Researcher: This site on a helix-turn-helix domain-containing protein from Actinomycetes sets long, charged arginines among small alanines and glycines. How does an antibody Fv accommodate both?

The target: MYHSAIKNLMPDARRQLASRLRAMRLARFLTQHDLSERSGLGRATIARIEAGVTAPRMRTVRALAQALDVAPGELVPDPESLWREGL

The starting Fv: VH: EVQLVESGGGLVQPGGSLRLSCAASGYTFSSYLMNWVRQAPGKGLEWMGWIAGSDGSTIYADSVKGRFTFSLDTSKSTAYLQMNSLRAEDTAVYYCARDPDYNDEDYWGQGTLVTVSS VL: DIQMTQSPSSLSASVGDRVTITCKASQNIDDELAWYQQKPGKAPKALIYSASKLDSGVPYRFSGSGSGTDFTLTISSLQPEDFATYYCQQEHDVPLTFGQGTKVEIK

Predicted complex (target, then binder):
């Protein structure tokens, strides 16, 4: 089971990231498995992000962006909304 | 307080079907994953899959894919496990377990026993 | 699938002993590992997440370490309530596989 406590993201922001990630992945005709292979991220991580139930670490966002050939800001336009610093 | 209560376990013949329920209370059902985990008597834990409260998306372990189906009734804050084509090796205590969110703990139901025997 | 191998399968220890349980993943899982405690007839209880972070309400005598493939759960001074079975679980890839368990018994 997933026990990440690194979820400082508001529920609306998690759903927006989930939607953007899914749209970009599907636009490139990639399965979640394909994106896992390209990014080096676990399939569980990708599935949780696309379900809107977790806030990824910044390095996870960068790995996804690199695998999708987009800037990280296209996935997360306001990185401060994703993470609360000092927590 | 968060509570998960499984029900629907019992004795069933091989090839039979059974539906388990996991009634949830004390939290926003749509914000979390619900995991299903089973444990054969005297054996270890086996993750069976999850269903997202947010959109009903599912992942199944290979051992149950095609035979078992997860579903939700969000109006009742309840997750369901439909088991078909049951085999003796499906005999286990079945747990539902809520995946944690930030600042939250995991929660497990008490488990419900399913016995598949002639 | 990622296989999780625990060692030992069982151990006997006395109250006050330092207990170490190991878990090895068949491939890199970064720090995405959890530890669970289970007492007979009860549901599992989470102890450690992200390899080393204590879940809420877990006593400080429990600690976790490791990353990559090799992980350790340590109980610094075993208490009577700690006699249980312990499981690791990787949370990196689906299926979210458990180790086979380590039973900690009274010596």
């Amino acid at each position: 089971m997933y026990h990440s406590a690194i979820k400082n993201l508001m529920p609306d922001a998690r759903r927006q990231l989930a939607s953007r990630l899914r749209a970009m992945r599907l636009a490139r005709f990639l399965t979640q498995h394909d994106l896992s292979e390209r990014s080096g991220l676990g399939r569980a991580t990708i599935a949780r992000i696309e379900a809107g139930v977790t806030a990824p670490r910044m390095r996870t966002v960068r790995a996804l962006a690199q695998a999708l050939d987009v800037a990280p800001g296209e996935l997360v336009p306001d990185p401060e909304s994703l993470w609360r610093e000092g927590l | 307080e968060v509570q998960l209560v499984e029900s629907g376990g019992g004795l069933v013949q091989p090839g039979g079907s059974l539906r388990l329920s996991c009634a949830a209370s004390g939290y926003t059902f749509s914000s979390y994953l619900m995991n299903w985990v089973r444990q054969a008597p005297g054996k270890g834990l086996e993750w069976m899959g999850w269903i997202a409260g947010s959109d009903g998306s599912t992942i199944y372990a290979d051992s149950v894919k095609g035979r078992f189906t997860f579903s939700l009734d969000t109006s009742k804050s309840t997750a369901y496990l439909q088991m078909n084509s049951l085999r003796a090796e499906d005999t286990a205590v079945y747990y539902c377990a809520r995946d944690p969110d930030y600042n939250d703990e995991d929660y497990w139901g008490q488990g419900t026993l399913v016995t598949v025997s002639s | 699938d990622i296989q999780m191998t625990q060692s030992p399968s069982s151990l006997s220890a006395s109250v006050g002993d330092r207990v170490t349980i190991t878990c090895k993943a068949s491939q890199n899982i970064d720090d995405e590992l959890a530890w669970y405690q289970q007492k007979p007839g009860k549901a599992p209880k989470a102890l450690i997440y992200s390899a080393s972070k204590l879940d809420s309400g877990v006593p400080y005598r429990f600690s976790g370490s490791g990353s990559g493939t090799d992980f350790t759960l340590t109980i610094s001074s075993l208490q009577p309530e700690d006699f249980a079975t312990y499981y690791c679980q990787q949370e990196h890839d689906v299926p979210l596989t458990f180790g086979q368990g380590t039973k900690v018994e009274i010596k």

Modeller: Every structure here, and every verdict on binding, is computed rather than measured. Numbering is sequential along each chain; antibody residues are marked heavy or light, and unmarked ones are the target's. Initially, heavy L33 and heavy W50 lie against R48, while antibody aspartates pair with R14, R43, R48 and R57.

Researcher: For the first trial, would heavy S54Y + light D31Q be worth adopting?

Modeller: No, predicted binding declines. In the parent, heavy S54 hydrogen-bonds to the A51 backbone and light D31 pairs with R57. The variant cannot be placed reliably, so the added bulk or the lost charge could be responsible.

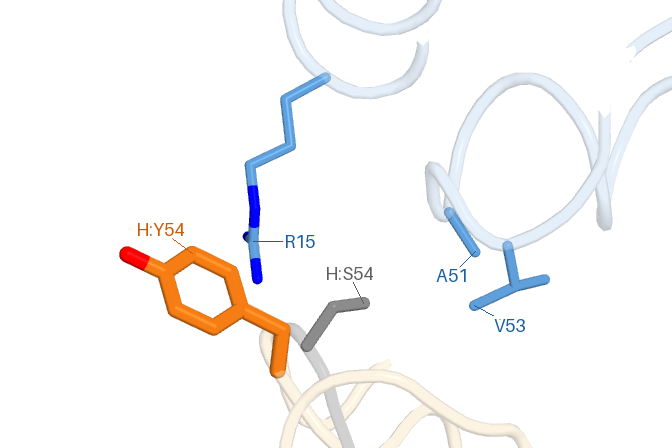
Heavy S54Y overlaid on the parent's pose near R15, A51 and V53, with the old side chain gray, the new orange and target residues blue. The close-ups each come from a single predicted structure, whose polar contacts are dashed; some don't hold up in repeat predictions, and the text doesn't count them.

Researcher: Would light D30N + light V94L tighten or loosen the grip?

Modeller: Tighten it greatly, by prediction, making this the parent. Light N30 hydrogen-bonds to the G40 backbone, where aspartate had no stable contact; an amide can donate as well as accept. Light L94 rests on A44 but gives up valine's contacts with R43. The antibody shifts, bringing heavy Y102 onto A55 while separating heavy W50 from A44 and light D31 from R57. Neither mutation can take sole credit.

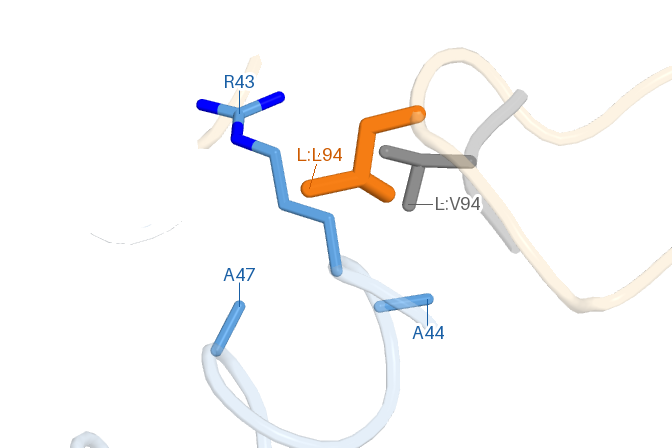
Light V94L beside R43, A44 and A47.

Researcher: Would you keep heavy D99H + light E91Q or drop it?

Modeller: Keep it as the parent; modelled binding improves. Heavy position 99 surrenders its salt bridge to R48, but light Q91 makes a backbone hydrogen bond with that arginine, which glutamate only grazed. Light D31 now pairs with R57 and R59, and light L94 reaches R43. Apparently R48 can do without those two acids.

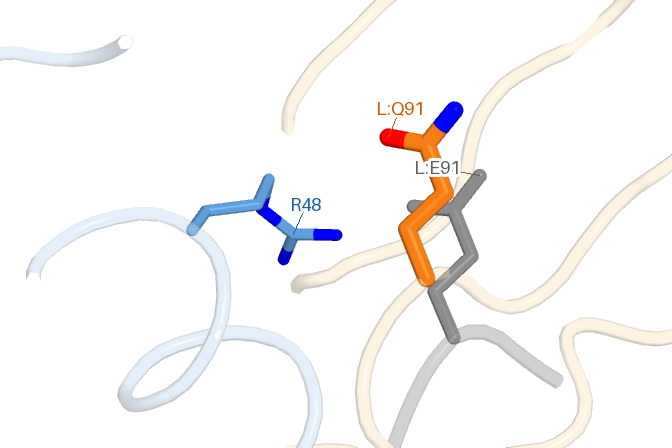
Light E91Q beside R48.

Researcher: Is heavy S31G + heavy L33Y worth adopting?

Modeller: No, computed binding falls sharply. Heavy S31 only skirts the target, whereas heavy L33 sits against R48 and V53. Tyrosine might crowd that spot, or glycine loosen the loop, but there is no dependable arrangement to inspect.

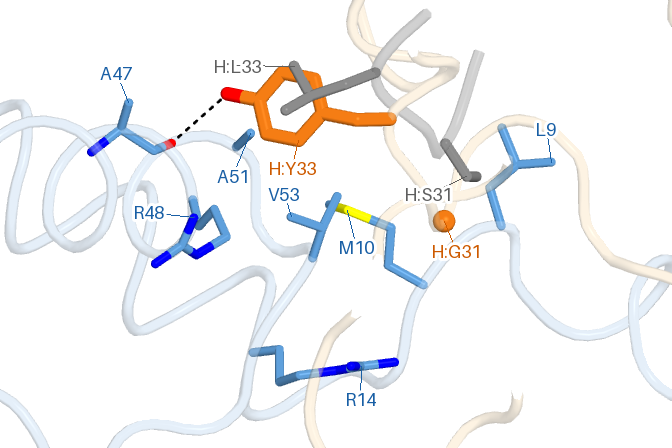
Heavy L33Y + heavy S31G near R14, R48, A51 and V53.

Researcher: Does heavy D101S + light N30S tighten or loosen things?

Modeller: Neither, the prediction suggests, so the parent stays. Heavy D101's hydrogen bond to T54 gives way to glancing contacts with R14 and V53. Light position 30, only brushing G40 in this parent, disengages. New bonds to R43 from light D93 and the light L94 backbone may compensate.

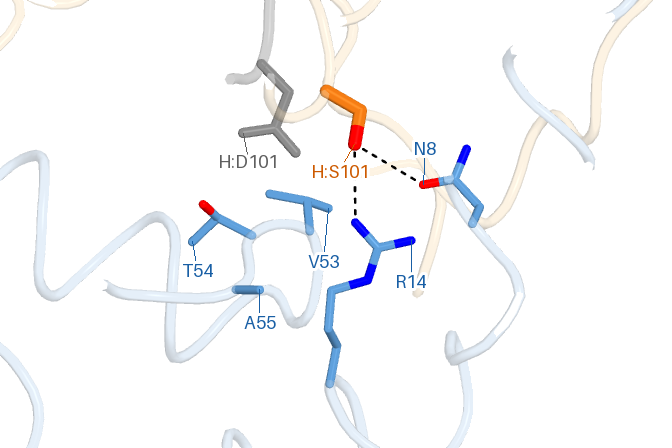
Heavy D101S near R14, V53 and T54.

Researcher: Keep or drop heavy Y102F + light H92S?

Modeller: Drop it; predicted binding suffers. Phenylalanine still covers A55, and serine retains the backbone hydrogen bonds to R43 and A44. What disappears is the histidine ring lying on G42, whose lack of a side chain allows a close approach. That may be the cost, though the missing tyrosine hydroxyl could matter too.

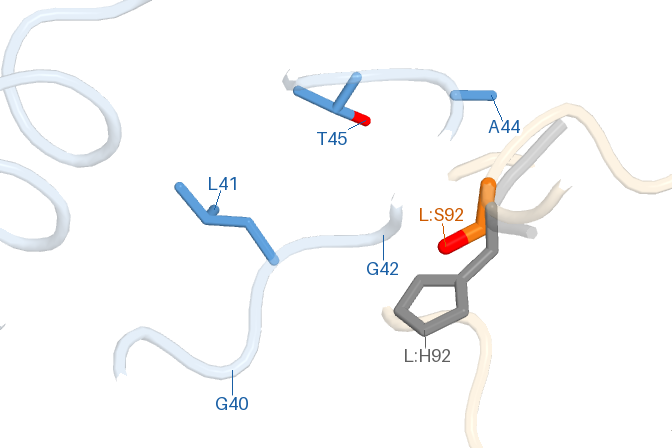
Light H92S near G42, A44 and T45.

Researcher: Would heavy Y32W + heavy Y102L be worth keeping?

Modeller: No, modelled binding declines. Tryptophan merely grazes V53, as tyrosine did, and leucine still meets A55, but heavy D101 loses its hydrogen bond to T54. Tyrosine at heavy 102 may help position that loop, although neither replacement for it comes alone.

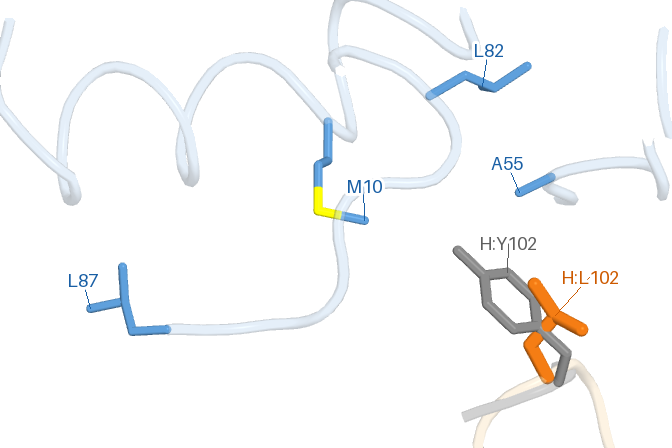
Heavy Y102L near M10, A55, L82 and L87.

Researcher: What does heavy W50E + light L96W do to the grip?

Modeller: It is predicted to loosen it greatly, leaving no credible docking. Heavy W50 spreads across A44, A47 and R48, a surface that glutamate probably cannot cover despite its complementary charge. Light L96 only borders A44 and R48, and tryptophan there may not fit.

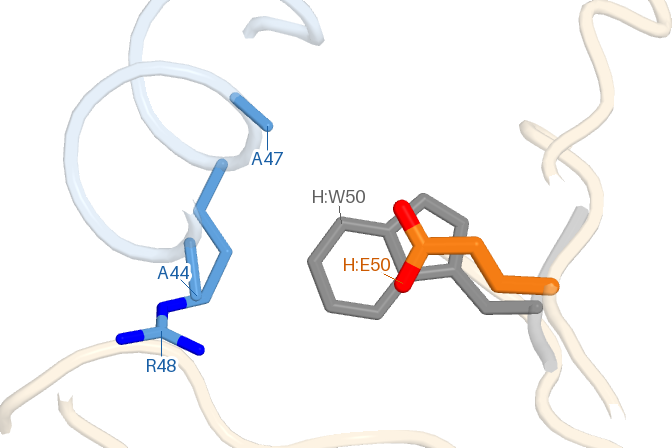
Heavy W50E overlaid on the parent's pose beside A44, A47 and R48.

Researcher: Would you keep heavy L33Y + heavy S54G?

Modeller: Drop it; computed binding suffers badly. Tyrosine retains leucine's contacts with R48 and V53, adds A51 and hydrogen-bonds to the A47 backbone. However, glycine forfeits serine's bond to A51, heavy W50 leaves A47 and light L94 leaves R43. The larger ring may gain its contacts by displacing its neighbours.

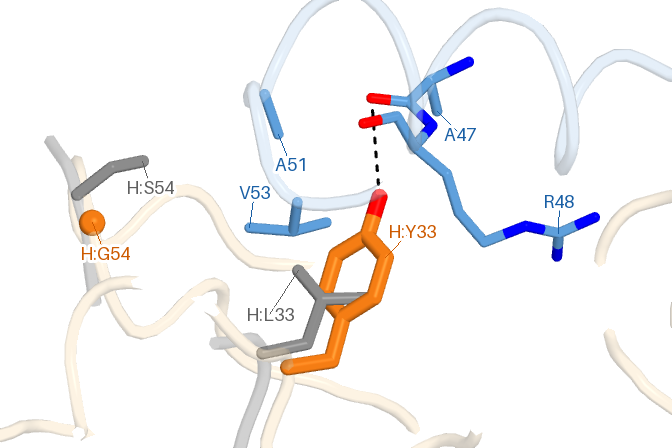
Heavy L33Y + heavy S54G near A47, R48, A51 and V53.

Researcher: Should we adopt heavy A52S + light L94Y?

Modeller: No, predicted binding drops steeply. Serine, like alanine, hardly engages A51. Tyrosine extends leucine's reach from R43 and A44 to A47, and light D93 pairs with R43. Yet heavy W50 loses A47 and R48, and heavy S54 its bond to A51, which suggests the tyrosine intrudes on the tryptophan's space.

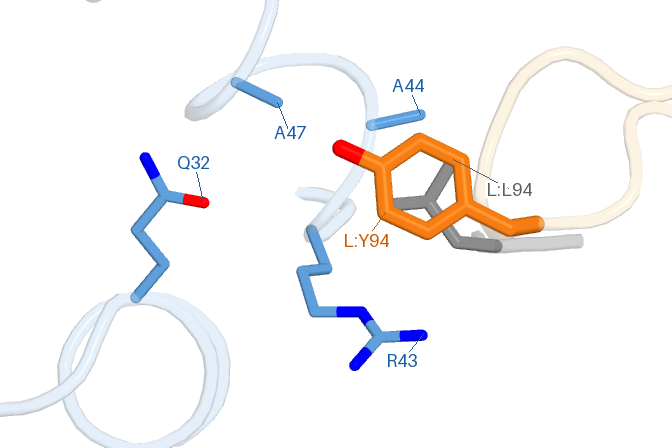
Light L94Y near R43, A44 and A47.

Researcher: Would heavy A52V + heavy E105G tighten or loosen the grip?

Modeller: Tighten it, in the model, and this becomes the parent. Valine settles against A51, which alanine only brushed, plausibly filling a small nonpolar gap. Heavy H99 comes to rest on R48, while heavy L33 leaves it and heavy S54 loses its bond to A51. Heavy position 105 has no lasting contact either way, though an indirect contribution is possible.

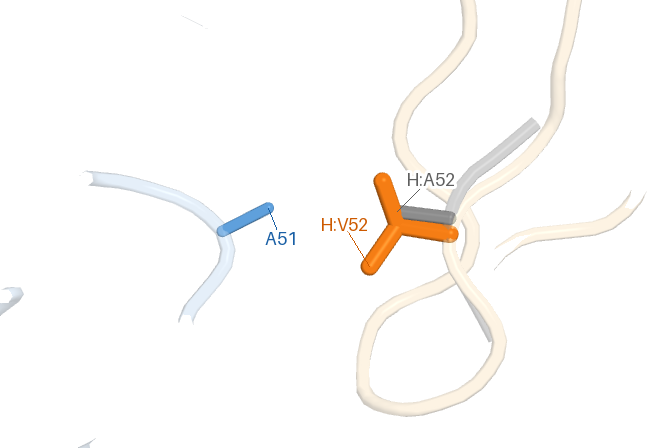
Heavy A52V beside A51.

Researcher: Keep or drop heavy H99D + light N30D?

Modeller: Drop it; predicted binding suffers. These reversions swap histidine's packing on R48 for a salt bridge, and the hydrogen bond to G40 for a faint touch. Burying a carboxylate means stripping away its water, a cost the salt bridge may not repay.

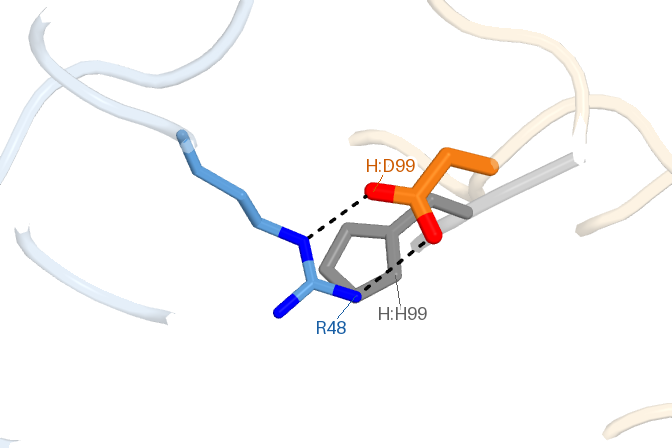
Heavy H99D beside R48.

Researcher: Is heavy H99D + light L94V worth adopting?

Modeller: No, computed binding declines. The salt bridge again replaces histidine's packing, light Q91 loses its bond to R48, and the shorter valine scarcely reaches R43 and A44, where leucine sat snugly. Both aspartate reversions point toward histidine at heavy 99, without isolating it.

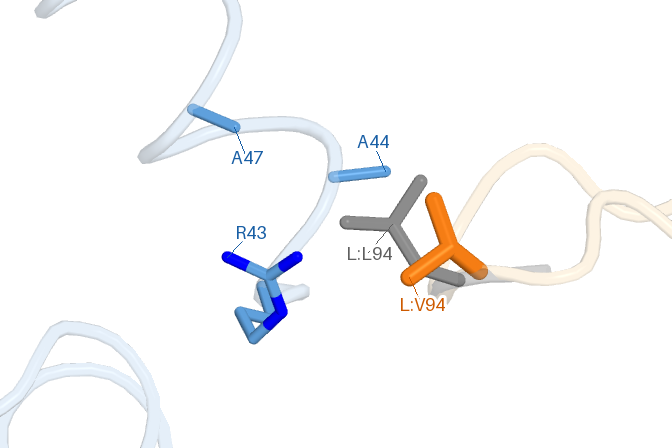
Light L94V beside R43, A44 and A47.

Researcher: Does heavy S31T + heavy N103D tighten or loosen the hold?

Modeller: Likely neither, by prediction, so the parent stands. Threonine leans on P11, where serine skimmed G52 and V53, and heavy position 103 stays unengaged. These peripheral positions seem to tolerate modest changes.

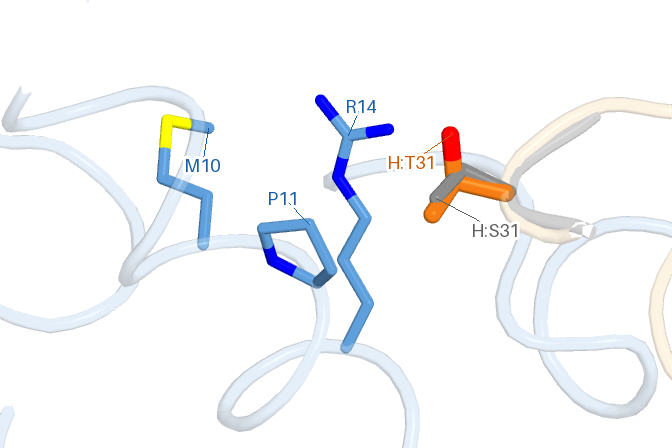
Heavy S31T near M10, P11 and R14.

Researcher: Would you keep heavy Y32V + heavy L33D?

Modeller: Drop it; modelled binding suffers severely, with no trustworthy placement. In the parent, heavy Y32 brushes V53 and heavy L33 presses against it. A carboxylate is probably a poor partner for that hydrophobic side chain, and removing the ring may also unsettle the loop.

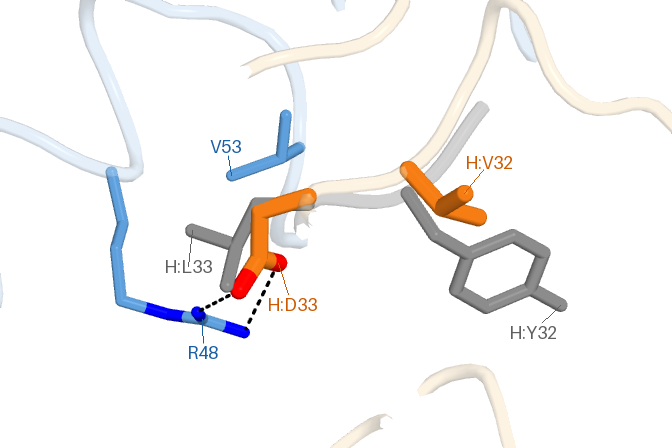
Heavy L33D + heavy Y32V near R48 and V53.

Researcher: Would heavy D101Y + light L94P be worth adopting?

Modeller: No, predicted binding declines sharply. Heavy D101 pairs with R14 in this parent, whereas tyrosine just skims T54. Proline keeps A44 but loses R43, and the antibody shifts. Serine at heavy 101 was tolerated in an earlier pairing, so tyrosine's bulk or proline's rigidity may matter more than the lost charge.

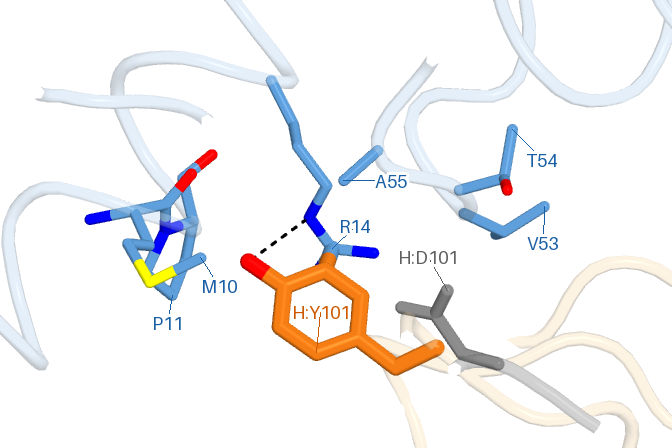
Heavy D101Y near R14, V53 and T54.

Researcher: Would heavy L33Y + light L94P tighten or loosen the grip?

Modeller: Loosen it greatly, according to the prediction, and no reliable complex emerges. Both leucines go, the heavy one from V53 and the light one from R43 and A44. Each mutation also fares poorly in other pairings, so either or both may be at fault.

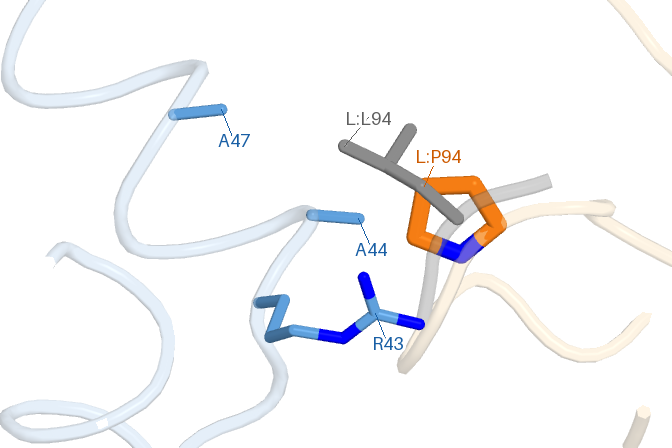
Light L94P beside R43, A44 and A47.

Researcher: Which design comes out best?

Modeller: The one carrying heavy A52V + D99H + E105G and light D30N + E91Q + V94L. It has a confidently modelled interface and is predicted to bind far better than the start.

Its sequence: VH: EVQLVESGGGLVQPGGSLRLSCAASGYTFSSYLMNWVRQAPGKGLEWMGWIVGSDGSTIYADSVKGRFTFSLDTSKSTAYLQMNSLRAEDTAVYYCARHPDYNDGDYWGQGTLVTVSS VL: DIQMTQSPSSLSASVGDRVTITCKASQNINDELAWYQQKPGKAPKALIYSASKLDSGVPYRFSGSGSGTDFTLTISSLQPEDFATYYCQQQHDLPLTFGQGTKVEIK

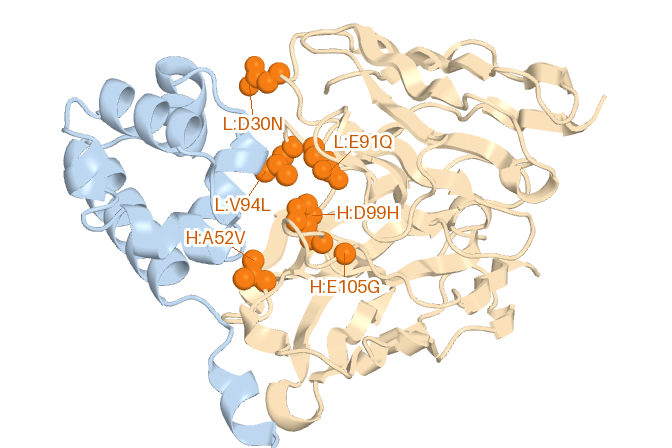
The final complex, with the target pale blue, the antibody pale orange and side chains that differ from the start as orange spheres.

Researcher: What does this target want from a binder?

Modeller: The predictions favor close nonpolar packing: tryptophan at heavy 50 across A47 and R48, leucine at heavy 33 on V53, valine at heavy 52 on A51, and leucine at light 94 on R43 and A44. They favor histidines at heavy 99 on R48 and light 92 on G42, with amides at light 30 and 91 bonding to G40 and R48. Acids remain where light E32 meets T45 and R48, light D31 meets R57, and the seemingly more dispensable heavy D101 meets R14.

Mutations come in pairs, so single preferences are inferences. Still, the predictions argue against tyrosine at heavy 33 or light 94, proline at light 94, replacing heavy Y102, and acids at heavy 33, 50 or 99, however inviting the nearby arginine looks.